Target, RNA polymerase subunit sigma-70 from Eubacteriales: MEQDQTIALERLINTYGDQLYRLCVLILGDAHLAEDAVQDTLLKAWKGLNGYQGQASEKTWLTTIAVNVCRDYRRLNWFRRRADEETLLEQIPAPPTSEPQDDLILRAVLHLQPRYREPILLYYWQEYTIREIAQITGEKENTISTRLRRARKQLEEELKGVFDGTALERIP

Starting minibinder: GREEAEARMAEAHSKGGLLAALRVARAYVKEVTGTDDESEIIESAVRLAVKVAHREYLREMQEREDRRTGRHHRRR

All structures and effects on binding described here were computed rather than measured.

## Mutant 1: positions 19 and 22

When introduced into the binder, L to I at both positions 19 and 22 greatly impaired predicted binding. In helix 2, L19 had rested against target E10 and N14, while L22 grazed target E10 and I13. The mutant could not be placed reliably, so its contacts offered no explanation, though isoleucine, branched near the backbone, may have suited the helix less well. The starting design remained the parent sequence.

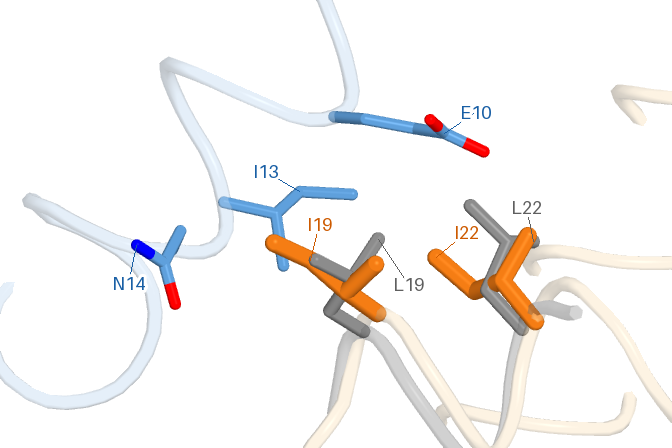
L to I at positions 19 and 22, overlaid on the parent pose, with old side chains gray, new ones orange and target E10, I13 and N14 blue. In every panel, a dashed line is a polar contact in that particular model; the description keeps to bonds found in a majority of the models.

## Mutant 2: positions 26 and 47

The binder was changed by R to P at position 26 and R to Q at position 47, and a large predicted impairment followed. R47, in helix 3, had formed hydrogen bonds to target Q39 and a salt bridge with target D40; R26 only brushed the target. No dependable pose emerged. Proline may have disrupted helix 2, and glutamine lacks the charge for a salt bridge. Neither was kept.

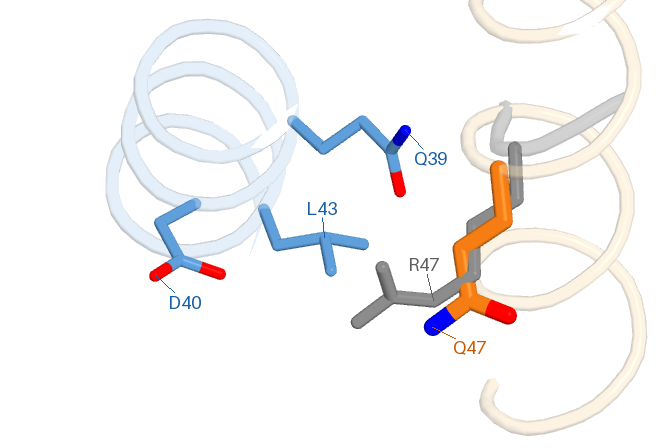
R to Q at position 47, with target Q39, D40 and L43.

## Mutant 3: positions 43 and 64

With E to L at position 43 and R to L at position 64, modelled binding was much weaker than that of the parent sequence, which was retained. Both helix 3 positions kept their target partners, L43 and P96 respectively. Elsewhere, binder I42 left target T6, and binder R47 lost its backbone hydrogen bond to target Q39. These small differences did not readily explain the drop.

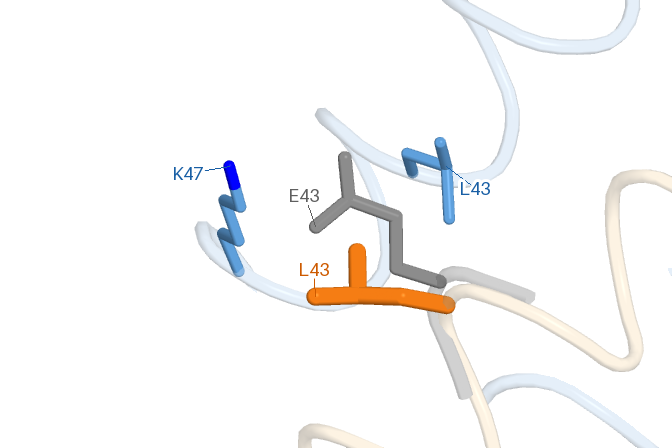
E to L at position 43, with target L43 and K47.

## Mutant 4: positions 43 and 57

The mutant with E to Q at position 43 and Y to F at position 57 was a stronger predicted binder than the parent sequence. Q43 still lay against target L43, and F57, further along helix 3, against target Y21 and P93. Binder S39 gained a backbone hydrogen bond to target E2. Shedding a charge and a hydroxyl may have suited the largely nonpolar neighbors, but neither change was tested alone. Both were carried forward.

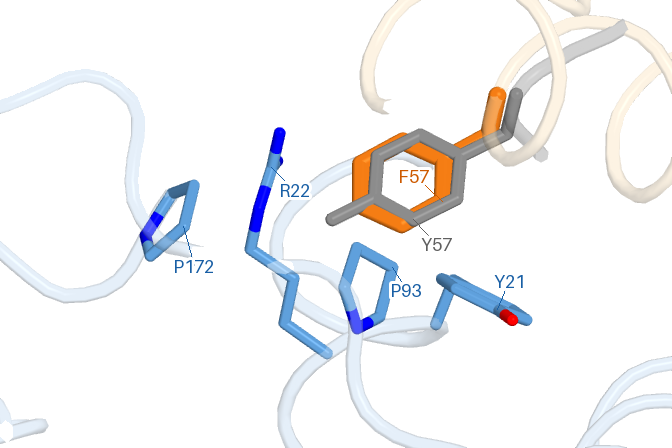
Y to F at position 57, with target Y21, R22, P93 and P172.

## Mutant 5: positions 22 and 53

With L to F at position 22 and A to R at position 53 engineered in, the target was predicted to find the binder a tighter partner. The larger F22 settled against target E10 and I13, which leucine had hardly reached. In helix 3, A53 had made no lasting contact, whereas R53 formed a salt bridge with target D18, lay along target Y21 and hydrogen-bonded to the backbone of target P172. Binder H13 also gained a hydrogen bond to target D18. Together these gains apparently outweighed placing a positive charge near target R22, and this mutant became the parent sequence.

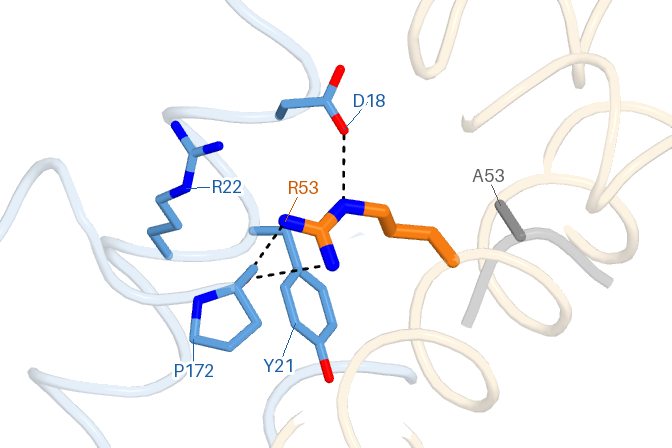
A to R at position 53, with target D18, Y21, R22 and P172.

## Mutant 6: positions 26 and 68

Introducing R to E at position 26 and R to A at position 68 sharply impaired computed binding. E26 put a negative charge beside target E10. Late in helix 3, alanine gave up R68's contacts with target loop residues P93, P96 and E99 and its hydrogen bond to the backbone of target A94. Repulsion was a plausible cause, perhaps compounded by the lost loop contacts. Both changes were dropped.

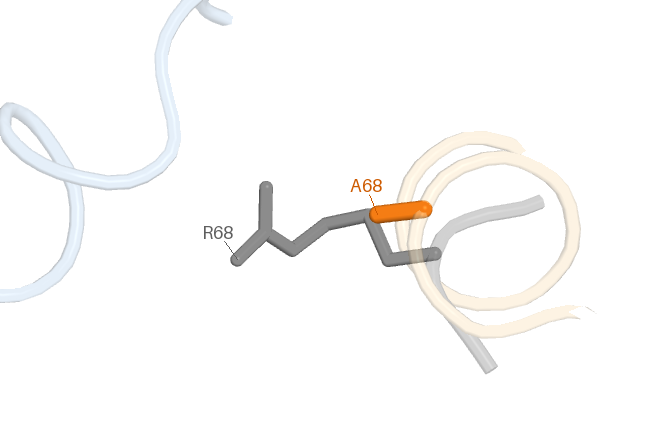
R to A at position 68, with the parent overlaid on the new pose and no target residue near enough to draw.

## Mutant 7: positions 42 and 43

The binder received I to V at position 42 and Q to E at position 43, with essentially no net effect on predicted binding. Early in helix 3, V42 kept the contact with target W46 and added target T6, while E43 stayed against target L43. A smaller hydrophobic residue and a restored charge thus seemed tolerable together. The parent sequence stayed as it was.

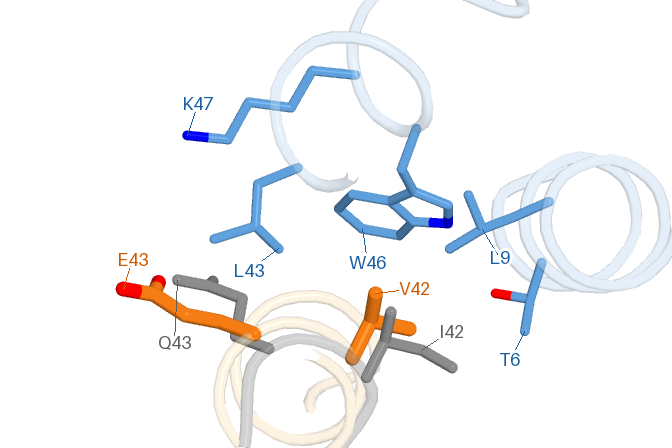
I to V at position 42 and Q to E at position 43, with target T6, L43 and W46.

## Mutant 8: positions 19 and 26

For L to F at position 19 with R to Y at position 26, expected binding was on par with that of the parent sequence. F19 covered the same target residues as leucine, E10, I13 and N14, suggesting room for a ring, and Y26 only skimmed target Q3 and T6. Packing gained elsewhere may have offset hydrogen bonds lost by binder H13 and R68. Neither change was adopted.

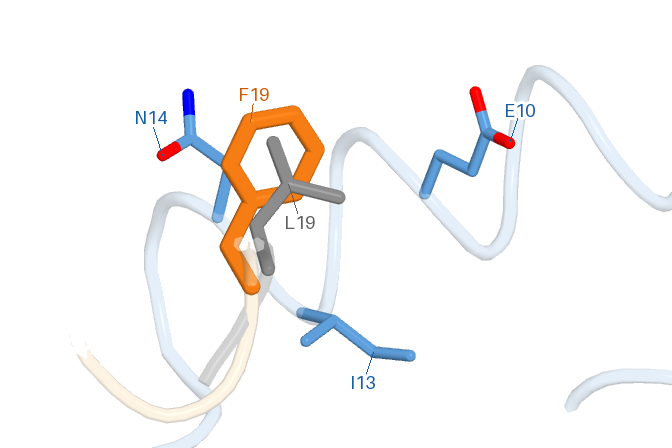
L to F at position 19, with target E10, I13 and N14.

## Mutant 9: positions 50 and 68

The mutant with V to A at position 50 and R to K at position 68 was a far weaker predicted binder than the parent sequence. Midway along helix 3, V50 had fitted against target E35, V38 and Q39; alanine reached only Q39, probably leaving a gap. K68 traded arginine's loop contacts for a salt bridge with target D103. The pair was discarded.

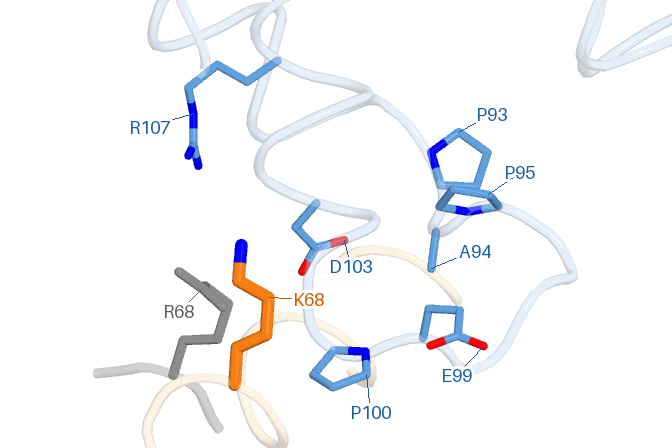
R to K at position 68, with target P93, A94, E99 and D103.

## Mutant 10: positions 18 and 50

Given L to F at position 18 and V to M at position 50, the binder was modelled as a much looser partner and was set aside. In helix 2, L18 had sat against target I13 and G17, with a backbone hydrogen bond to target D18. Either larger side chain might have crowded a close-fitting site, but without a trustworthy pose this remained a guess.

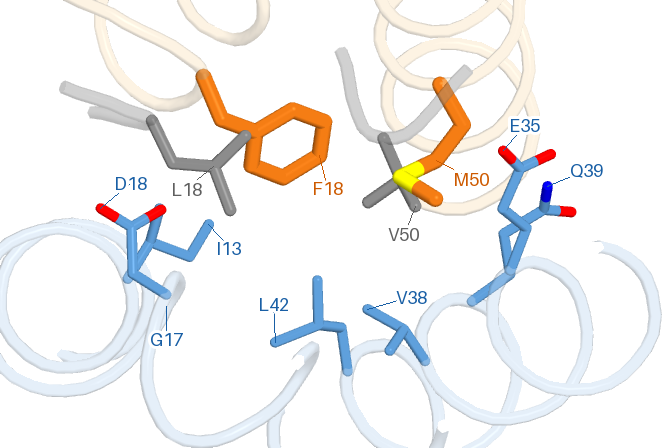
L to F at position 18 and V to M at position 50, with target I13, G17, V38 and Q39.

## Mutant 11: positions 26 and 64

When introduced together, R to Q at position 26 and R to L at position 64 had little effect on predicted binding and were not kept. Q26 hydrogen-bonded to target E10. L64 lay against target P96, giving up arginine's salt bridge with target D103 and contact with target P172. Gain and loss may have cancelled. The tolerance of L64 hinted that leucine at position 43 had hurt mutant 3, although the parent sequence differed.

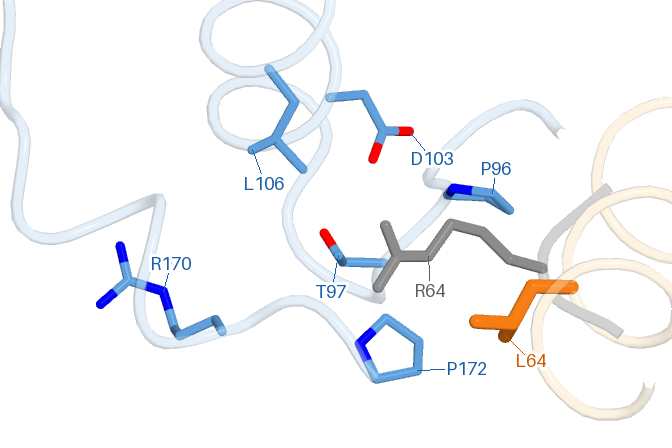
R to L at position 64, with target P96, D103 and P172.

## Mutant 12: positions 18 and 57

The binder was changed by L to M at position 18 and F to D at position 57, and computed binding fell steeply. M18 still met target I13 and G17 but lost the backbone hydrogen bond to target D18. F57 had nestled among target Y21, A31, L88, I171 and P172, whereas aspartate scarcely reached target Y21 and P93. A short, charged side chain probably suited this hydrophobic patch poorly. The parent sequence was retained.

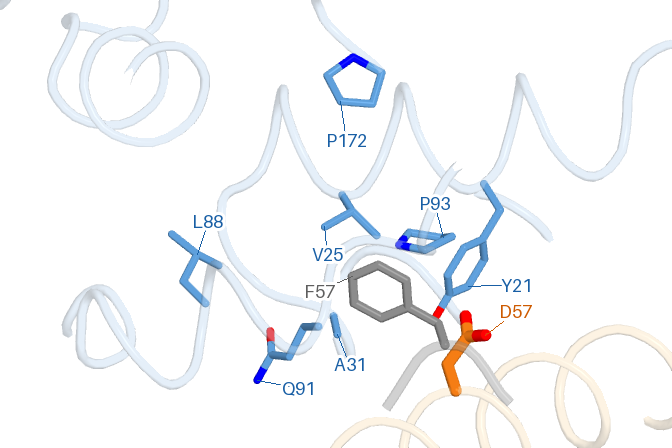
F to D at position 57, with target Y21, A31, L88 and P172.

## Mutant 13: positions 26 and 68

With R to Q at position 26 and R to M at position 68, predicted binding roughly matched that of the parent sequence, which stayed in place. Q26 again hydrogen-bonded to target E10, while M68 lost the loop contacts and only brushed target D103. Those contacts therefore looked dispensable, making repulsion at position 26 the likelier problem in mutant 6.

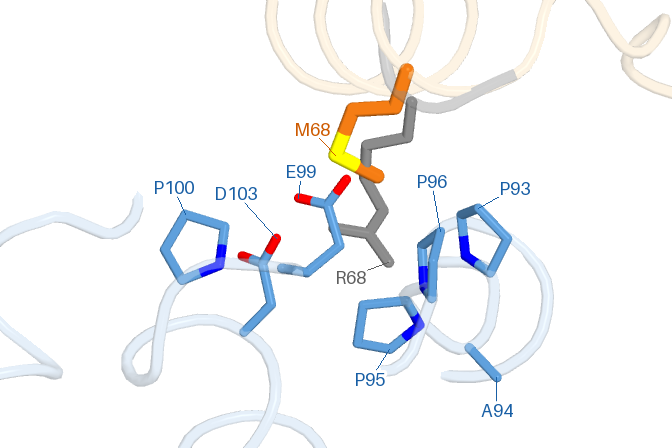
R to M at position 68, with target P93, P96, E99 and D103.

## Mutant 14: positions 65 and 68

The mutant with E to Y at position 65 and R to K at position 68 was about equal to the parent sequence in modelled binding and did not replace it. In helix 3, Y65 touched target P93 as glutamate had. K68 met target P100 and again formed a salt bridge with target D103. Its acceptance here suggested that mutant 9 had suffered mainly from alanine at position 50.

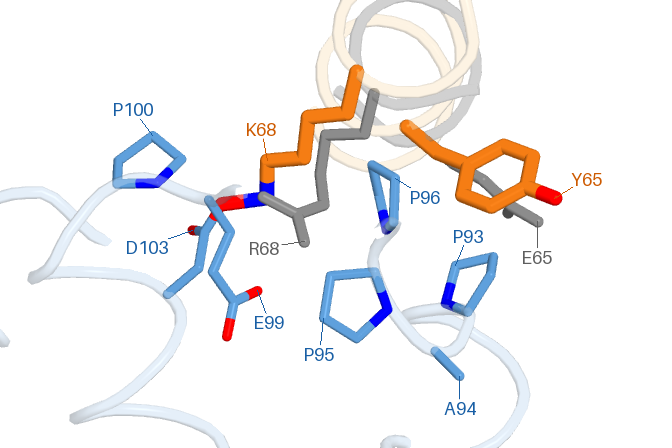
E to Y at position 65 and R to K at position 68, with target P93, P100 and D103.

## Mutant 15: positions 53 and 57

With R to I at position 53 and F to L at position 57 built in, the target was expected to find the binder a far looser partner. I53 made no stable contact, forfeiting the salt bridge with target D18, and L57 retained only target Y21. Binder E60, M61 and R64 all lost touch with target P172, so the arginine, the ring or both may have helped hold the target's tail. Neither change was kept.

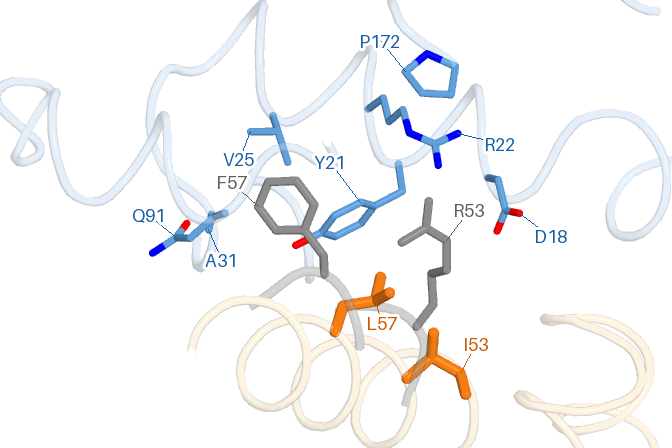
R to I at position 53 and F to L at position 57, with target D18, Y21 and P172.

## Mutant 16: positions 38 and 50

Introducing E to A at position 38 and V to I at position 50 greatly impaired predicted binding. At the start of helix 3, E38 had leaned on target E2, which alanine only grazed. I50 kept valine's contacts and added target L42, yet binder R53 lost its hydrogen bond to target P172 and binder F57 left target L88. The extra bulk may have nudged the helix, though A38 could also have contributed. Both were dropped.

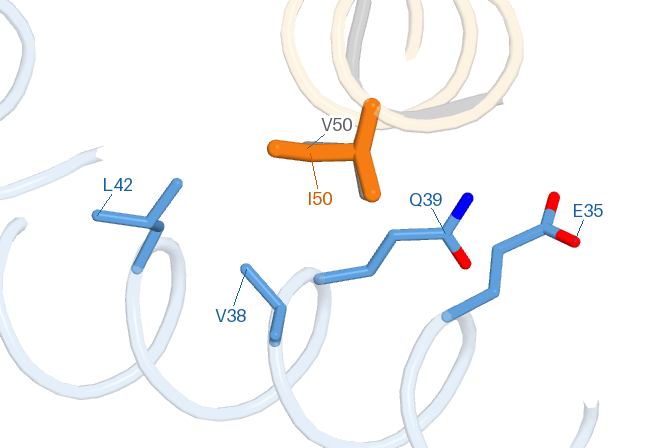
V to I at position 50, with target E35, V38, Q39 and L42.

## Mutant 17: positions 47 and 50

The binder received R to Q at position 47 and V to Y at position 50, and a large loss of computed binding followed. Q47 still touched target Q39 but lacked the backbone hydrogen bond. Y50 reached target Y21, V38 and L42 and hydrogen-bonded to the backbone of target G17. The binder shifted, plausibly to accommodate the ring, and its V46 left target L43. The parent sequence was retained.

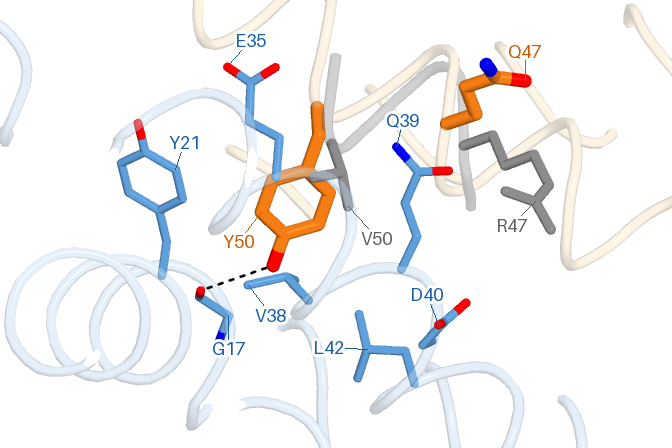
R to Q at position 47 and V to Y at position 50, with target G17, Y21, V38 and Q39.

## Final design

Mutant 5 was the best overall, with far better predicted binding than the start. It carried L to F at position 22, E to Q at position 43, A to R at position 53 and Y to F at position 57.

Final sequence: GREEAEARMAEAHSKGGLLAAFRVARAYVKEVTGTDDESEIIQSAVRLAVKVRHREFLREMQEREDRRTGRHHRRR

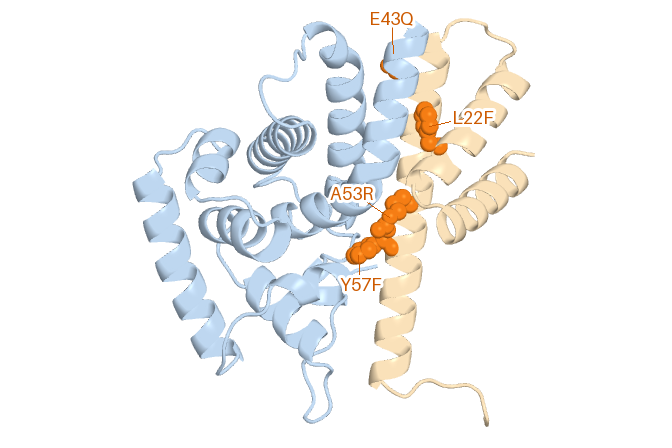
The final complex, with the target pale blue, the binder pale orange and side chains that differ from the start as orange spheres.

Because changes came in pairs, preferences at single positions were inferred. In helix 3, the predictions favored valine at 50 against target V38, arginine at 53 beside target D18, and phenylalanine at 57 in the hydrophobic patch around target Y21. They also favored keeping R47 at target Q39 and a polar residue at 43. In helix 2, they favored L18, leucine or phenylalanine at 19, and F22 around target I13. Binder R23, V46 and H54 made contacts too but were never varied.

Positions 42, 64, 65 and 68 appeared more forgiving, as did 26 with glutamine or tyrosine. The predictions argued against proline or glutamate at 26, paired isoleucines at 19 and 22, shrinking or enlarging V50, and giving up R53 or the ring at 57.